# Swapping residues in a nanobody against a Thoeris anti-defense 2-like protein

The target is a Thoeris anti-defense 2-like domain-containing protein from an unclassified Campylobacter, possibly just one domain of it.

Target sequence: MKIYEVLNQNKRGMGYFRSSWNIHAFIQMSYTSGIYTLYEVRDTELFKSPFEFSQEDIDASDWQVDNLCALESKLLSIQEANKNKAS

Starting nanobody: QVQLVESGGGVVQAGGSLRLSCAASGSTSDIDFLAWYRQAPGNVRRLVAAIRVGDGIINYEDSVRGRFTISRDNAENTVSLQMNSLKPEDTAIYYCNVRISKEGSNKILVSWGQGTQVTVSS

Here is the predicted structure of the unmutated complex.
Amino acid sequence: MKIYEVLNQNKRGMGYFRSSWNIHAFIQMSYTSGIYTLYEVRDTELFKSPFEFSQEDIDASDWQVDNLCALESKLLSIQEANKNKAS
Amino acid sequence: QVQLVESGGGVVQAGGSLRLSCAASGSTSDIDFLAWYRQAPGNVRRLVAAIRVGDGIINYEDSVRGRFTISRDNAENTVSLQMNSLKPEDTAIYYCNVRISKEGSNKILVSWGQGTQVTVSS
């Protein structure tokens, strides 16, 4: 779906991601500021950063939505798997 | 640093109930996400229930929805999991998990408890 399609159908407690991100990242709008935050795993660490839509992101049709707890648990699972490989 | 201690595990008959508790200590003010995970023998650790601190949104894994209840005690820095109508497939080690996200930092820290065994016999 396009980004505007997933945002029009969404409710509180949802996060958004592109299929091309291979479950390594998702975005969430901050409830208090209205700014989007990117949550991602890089190697064995979890990060958050401000997110702004690029033209590529606006043109993309691989946007998906899931609940935030599911997305957060997927990132944790990737982090744990990466830590196991690094040891 | 946040340290987590789980309690309340044990052996119970199918259909029974248990209440797990997780006490957080240390630098707890930046915790933004609390969860219970479980790991059955031979499987990976999987989410059971989670609560987000800022907006209070709760989510449950589908197989426990309606049977398990996560709750947070703001005064005591504890998170609990009330487990009702227990089934043998709920047998696992249950782990408390927190995420810590400081204002002005881009790094998210994660802390895990040591786990508490729950065994449900038929």

The site has a helical part, including target Leu68, Cys69, Glu72 and Leu76, and a strand part, including Gln28, Tyr39 and Glu45 to Lys48, with loops alongside. The nanobody's CDR1 and framework meet the helical part, CDR2 lies near Gln28 and Gly13, and CDR3 runs along the strands and reaches Glu72 and Leu76.

All structures and binding effects here are predicted by computer, not measured in a laboratory. Numbering is sequential along each chain rather than following an antibody scheme. Every swap is in the nanobody, and each candidate is compared with the baseline, the best design so far.

## Candidate 1: Arg52 to Val

What does a small, branched side chain do at this CDR2 position?

Result: Predicted binding is about the same, so the baseline stays. Arg52 hydrogen-bonds to target Gln28 and rests against Leu68, whereas valine only grazes Gln28. Arginine's contacts apparently add little net benefit.

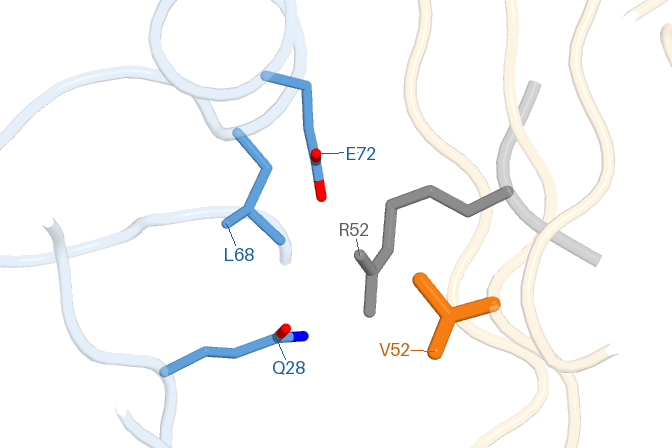
Arg52 to Val near target Gln28, Leu68 and Glu72, with the old side chain gray, the new one orange and target residues blue. Throughout, dashed lines are the polar contacts of just the one model drawn; the text follows the consensus of the predictions, so the two can differ.

## Candidate 2: Arg52 to Lys

How does a different positive residue fare here?

Result: The prediction hardly moves, and Arg52 stays. Lysine gives up the hydrogen bond and only brushes target Gln28, Tyr39 and Glu72. It does no better than valine, suggesting that charge alone matters little here.

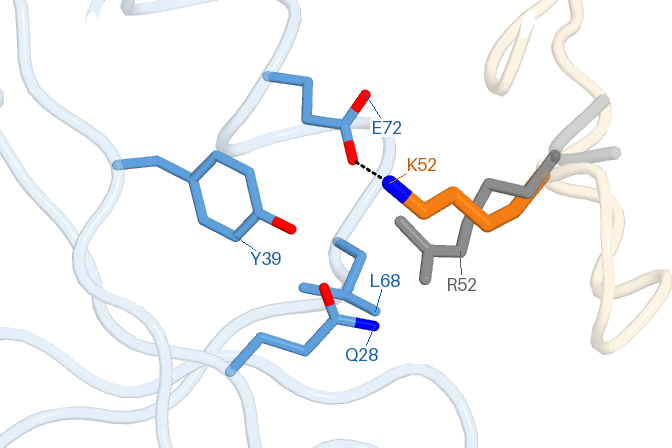
Arg52 to Lys beside target Gln28, Tyr39, Leu68 and Glu72.

## Candidate 3: Ala50 to Tyr

What happens when a small CDR2 residue becomes aromatic?

Result: The candidate comes out level in the prediction and is not kept. Alanine scarcely reaches target Cys69, while tyrosine lies against both Leu68 and Cys69. The ring fits, but added contact does not guarantee a gain.

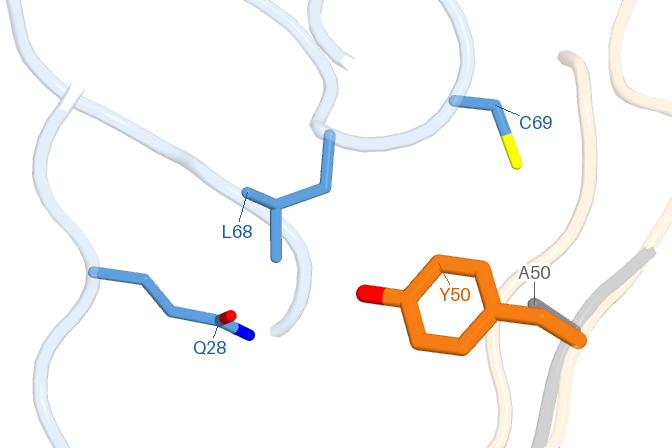
Ala50 to Tyr near target Gln28, Leu68 and Cys69, with the old binder laid onto the new pose.

## Candidate 4: Ile108 to Leu

Does moving a side-chain branch in CDR3 matter?

Result: The swap is predicted to strengthen binding, and Leu108 joins the baseline. Both residues nestle among target Tyr39, Leu46, Phe47 and Lys48 and form a backbone hydrogen bond with Leu46. Nanobody Arg99 now also leans on Tyr39. Leucine may fit this largely hydrophobic patch more comfortably, though its own partners are unchanged.

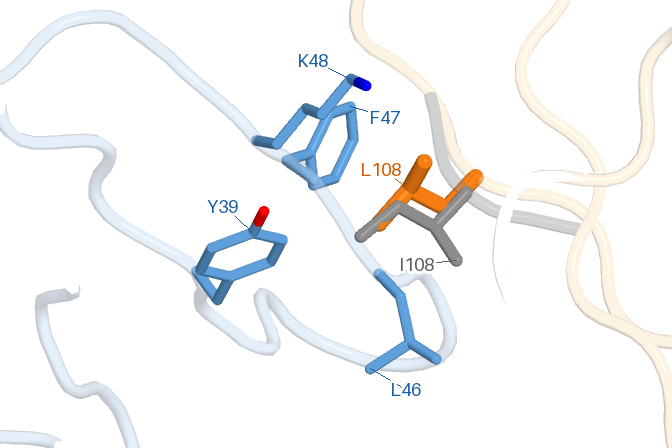
Ile108 to Leu among target Tyr39, Leu46, Phe47 and Lys48.

## Candidate 5: Arg99 to Gly

What follows from removing this CDR3 side chain?

Result: The candidate falls far behind in the prediction and is dropped. Arg99 lies against target Tyr39 and forms a salt bridge with Glu72. Glycine can do neither, and no reliable binding pose emerges, suggesting that arginine anchors the interface.

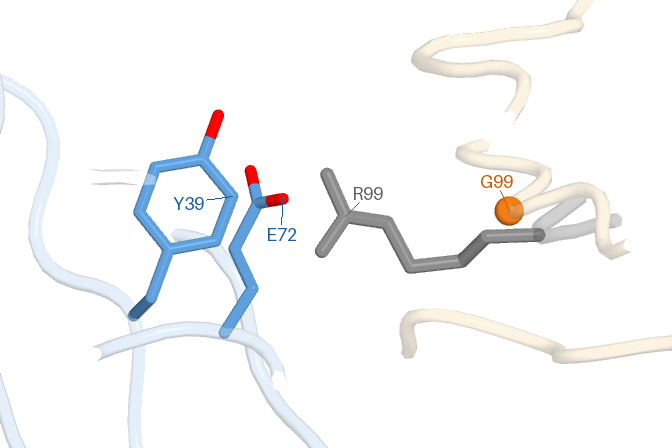
Arg99 to Gly with target Tyr39 and Glu72.

## Candidate 6: Arg99 to Asn

How does a shorter, neutral polar residue compare?

Result: Asparagine is predicted to weaken binding, so Arg99 stays. The new residue holds no lasting contact with the target. It has no charge to pair with Glu72 and probably lacks the reach for Tyr39.

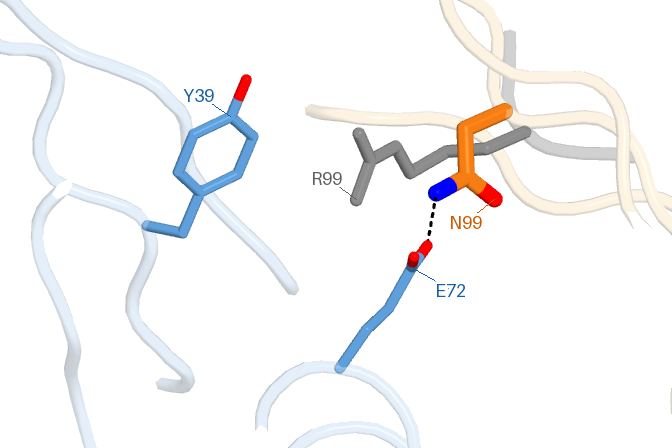
Asn in place of Arg99, near target Tyr39 and Glu72.

## Candidate 7: Asp32 to Leu, Arg52 to Thr and Lys107 to Leu

What if each CDR trades a charged residue for a neutral one?

Result: The trio is predicted to weaken binding greatly and is set aside. In the baseline, Asp32 forms a salt bridge with target Lys48, Arg52 hydrogen-bonds to Gln28 and Tyr39, and Lys107 pairs with Glu45 while touching Phe47. The candidate has no dependable pose. Losing two salt bridges could contribute, but no single swap can be blamed.

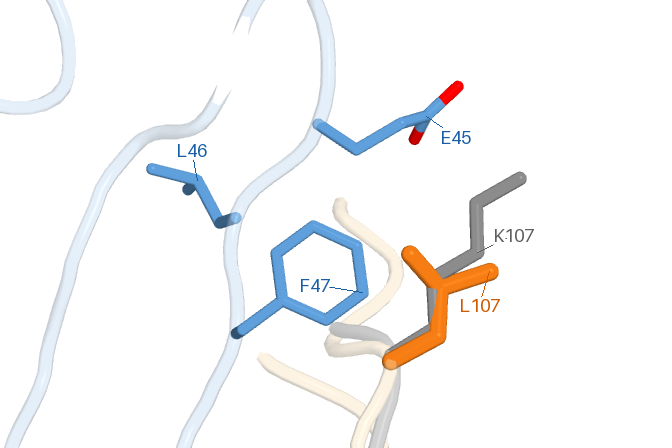
Lys107 to Leu beside target Glu45, Leu46 and Phe47.

## Candidate 8: Phe33 to Leu

What does replacing a CDR1 ring with an aliphatic side chain do?

Result: It comes out ahead in the prediction, and Leu33 is carried forward. Phenylalanine presses against target Glu72, which leucine only skims, and framework Tyr37 gains contact with target Ser73. Less bulk beside the charged Glu72 may help the nanobody settle, but the contacts do not establish this.

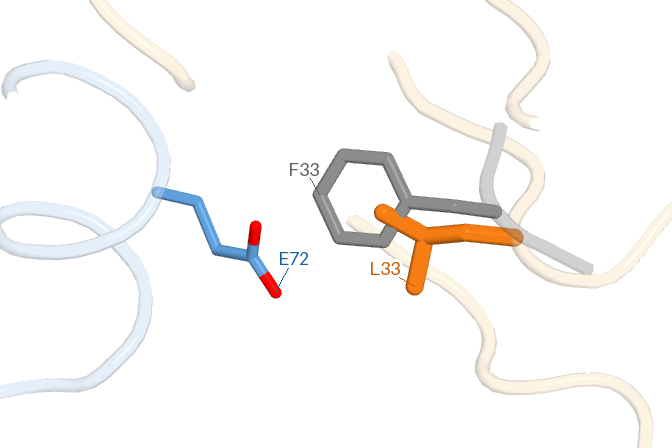
Phe33 to Leu next to target Glu72.

## Candidate 9: Arg52 to Leu

How does leucine fare at this CDR2 position?

Result: Predicted binding is essentially unchanged, and the baseline stands. In this baseline, Arg52 forms a salt bridge with target Glu72. Leucine instead touches Leu68, while framework Leu47 loses its contacts with Glu72 and Ser73. Hydrophobic contact may roughly offset these losses.

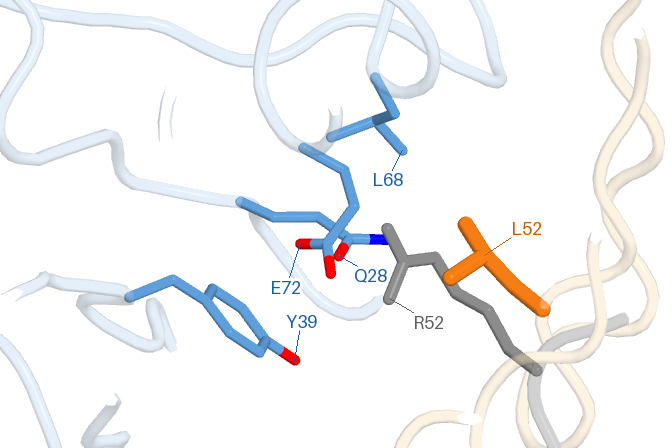
Arg52 to Leu among target Gln28, Tyr39, Leu68 and Glu72.

## Candidate 10: Arg52 to Tyr

What about a ring bearing a hydroxyl?

Result: Tyrosine is predicted to strengthen binding and enters the baseline. It replaces the salt bridge to target Glu72 with a hydrogen bond and lies against Gln28 and Leu68. Nearby, nanobody Asp55 gains hydrogen bonds to target Ser30 and Thr32, though a few contacts elsewhere lapse. A rigid ring with a polar tip plausibly suits this mixed surface better than valine, lysine or leucine.

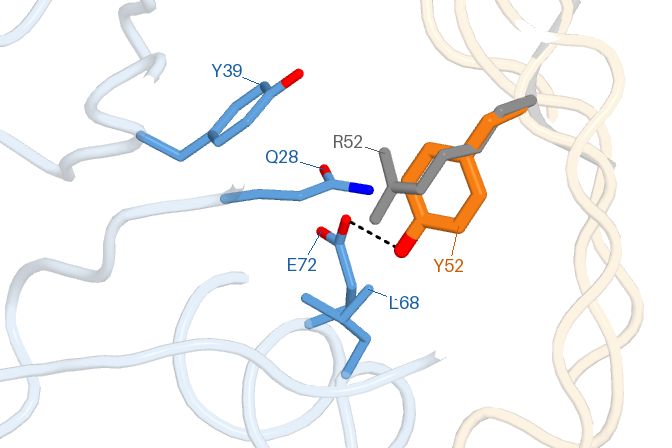
Arg52 to Tyr among target Gln28, Tyr39, Leu68 and Glu72.

## Candidate 11: Ile57 to Leu, Asn106 to Thr and Lys107 to Arg

What do three conservative swaps across CDR2 and CDR3 do together?

Result: The combination comes out ahead in the prediction, and all three are kept. Position 57 shifts from target Tyr31 to Arg12. Thr106 retains the backbone hydrogen bond with Lys48 but loses contact with Phe47. Arg107 still touches Phe47, without lysine's salt bridge to Glu45. The contacts do not explain the gain, and this candidate alone cannot assign credit.

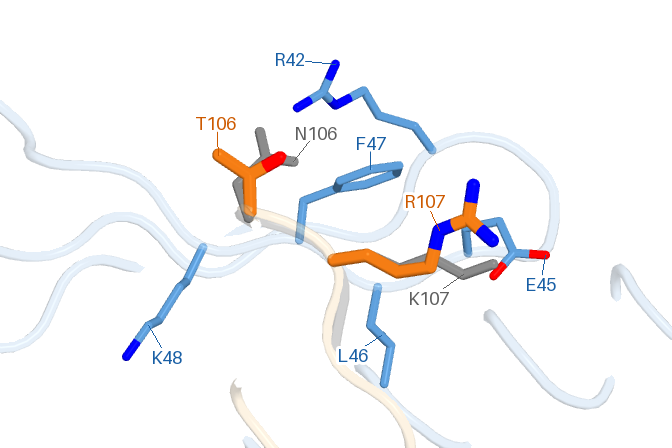
Lys107 to Arg and Asn106 to Thr near target Glu45, Leu46, Phe47 and Lys48.

## Candidate 12: Leu57 to Ile

What happens when only the CDR2 swap is reversed?

Result: The reversal is predicted to weaken binding, so Leu57 stays. Isoleucine leaves target Arg12 for Tyr31, and nanobody Asp55 recovers hydrogen bonds to Ser30 and Thr32 that the triple swap had removed. This isolates a benefit from leucine, perhaps through its fit against Arg12.

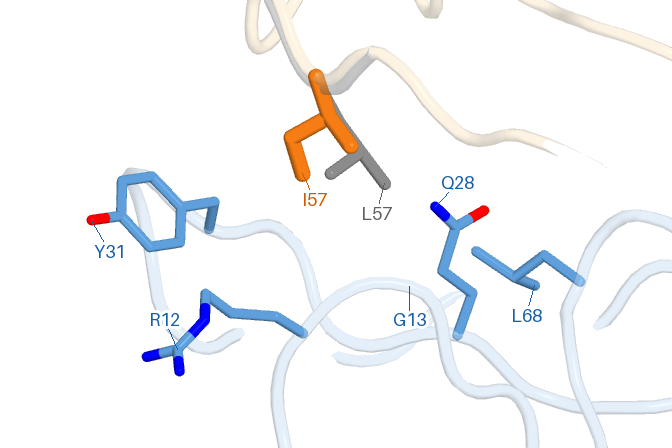
Leu57 to Ile near target Arg12, Gly13 and Tyr31.

## Candidate 13: Leu108 to Pro

How does proline behave in this stretch of CDR3?

Result: It lands far behind in the prediction and is discarded. Leucine's contacts with target Tyr39 and Leu46 to Lys48 give way to an uncertain pose. Proline lacks a backbone NH and restricts the chain's shape, so it probably disrupts the pairing with Leu46.

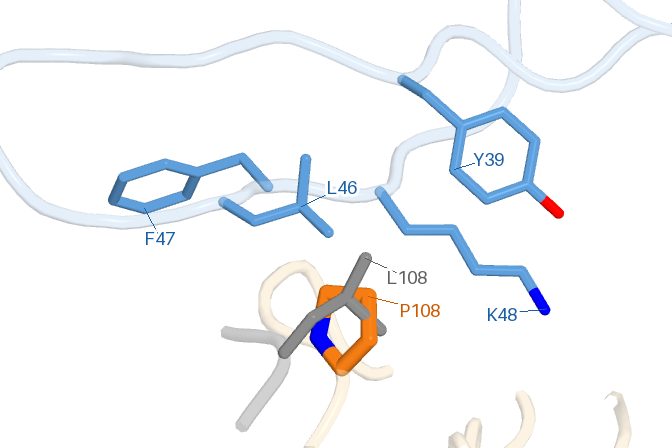
Leu108 to Pro with target Tyr39, Leu46, Phe47 and Lys48.

## Candidate 14: Tyr52 to Arg

How does the original residue compare now that CDR2 has changed?

Result: Arginine comes out behind in the prediction, and Tyr52 remains. Tyrosine touches target Gln28, Leu68 and Glu72 and hydrogen-bonds to Glu72, whereas arginine keeps only the Gln28 contact. Nanobody Asn59 also loses its hydrogen bond to target Asn67. This supports the idea that tyrosine ties strand and helix together.

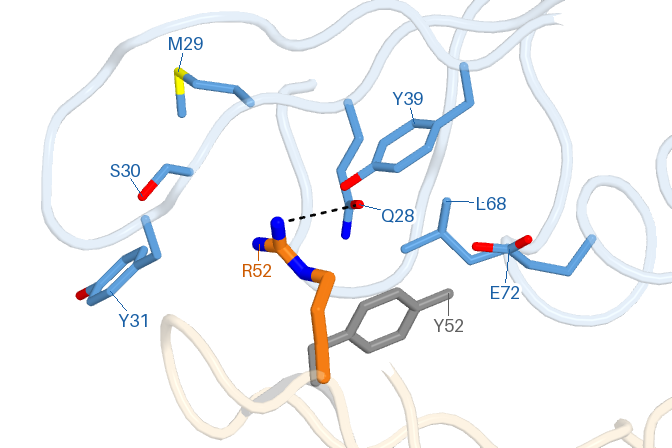
Tyr52 to Arg near target Gln28, Leu68 and Glu72.

## Candidate 15: Leu108 to Trp

What does a much larger side chain do at this CDR3 position?

Result: The prediction is about even, so Leu108 is retained. Tryptophan keeps leucine's contacts, extends to target Leu75 and Leu76, and hydrogen-bonds to the Phe47 backbone. Meanwhile, nanobody Asp32 loses its salt bridge with Lys48. There is apparently room for bulk, but gains and losses may cancel.

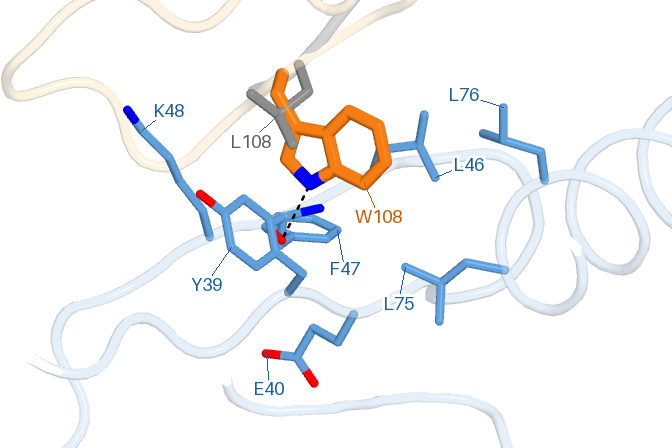
Leu108 to Trp among target Tyr39, Leu46, Phe47, Lys48, Leu75 and Leu76.

## Candidate 16: Arg99 to Lys

Are the two positive residues interchangeable here?

Result: Lysine is predicted to weaken binding sharply, and Arg99 stays. The salt bridge with target Glu72 survives, but the Tyr39 contact goes, as does nanobody Ser101's hydrogen bond to Lys48. Charge alone seems insufficient, perhaps because arginine's flat guanidinium group can also lie against an aromatic ring.

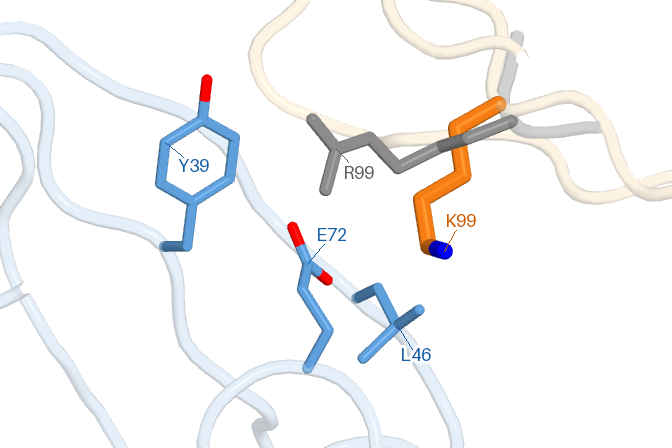
Arg99 to Lys near target Tyr39, Leu46 and Glu72.

## Candidate 17: Thr106 to Leu

What if this polar CDR3 residue becomes hydrophobic?

Result: Predicted binding holds roughly steady, and the baseline keeps Thr106. Both residues make the same backbone hydrogen bond with target Lys48, which may explain why the side chain matters little.

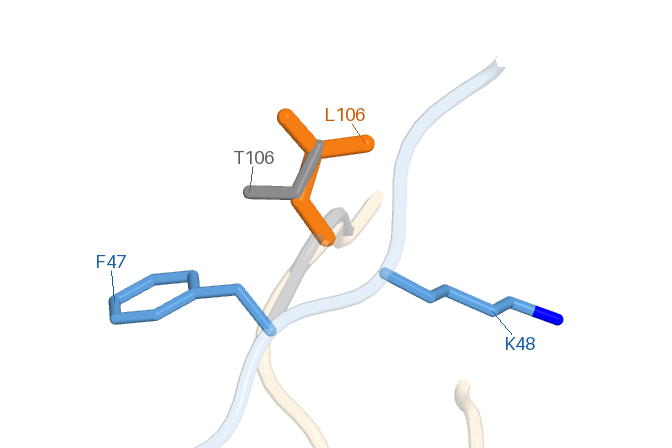
Thr106 to Leu beside target Phe47 and Lys48.

## Candidate 18: Arg99 to Trp

How does a large aromatic residue compare with arginine in CDR3?

Result: Tryptophan trails far behind in the prediction and is not adopted. It touches target Tyr39, Glu72 and Leu76 but cannot form the salt bridge, and Ser101 again loses its hydrogen bond to Lys48. Together with glycine, asparagine and lysine, this suggests that position 99 needs both the charge and the Tyr39 contact.

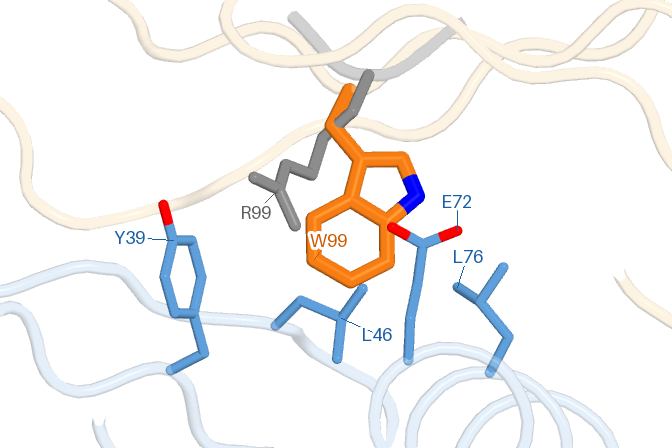
Arg99 to Trp among target Tyr39, Leu46, Glu72 and Leu76.

## The resulting design

The best design overall is candidate 11, carrying Leu33, Tyr52, Leu57, Thr106, Arg107 and Leu108. It comes out far ahead of the starting nanobody in the prediction, with a confidently modelled interface.

Final sequence: QVQLVESGGGVVQAGGSLRLSCAASGSTSDIDLLAWYRQAPGNVRRLVAAIYVGDGLINYEDSVRGRFTISRDNAENTVSLQMNSLKPEDTAIYYCNVRISKEGSTRLLVSWGQGTQVTVSS

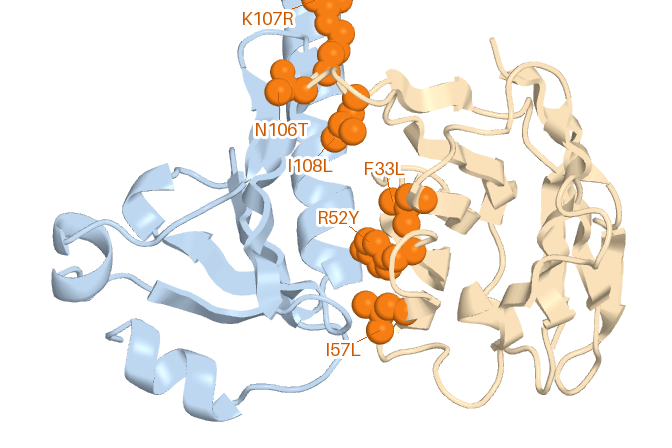
The whole final complex, with the target pale blue, the nanobody pale orange and side chains that differ from the start as orange spheres.

## What this target wants from a binder

In CDR3, the predictions favor Arg99, pairing with target Glu72 while lying against Tyr39. They also favor backbone pairing from nanobody positions 106 and 108 to target Lys48 and Leu46. Position 106 accepts threonine or leucine. Position 108 suits a hydrophobic residue, with leucine ahead of isoleucine and level with tryptophan.

In CDR2, they favor Tyr52, spanning target Gln28, Leu68 and Glu72, and Leu57 beside Arg12. In CDR1, leucine is preferred to phenylalanine at 33. Framework Tyr37, Leu47 and Trp112 cover the target's helical face, although they were never varied.

The predictions argue against replacing Arg99, even with lysine, placing proline at 108, or removing the charges at 32, 52 and 107 together. Extra bulk at 50 or 108 adds contacts without a predicted gain.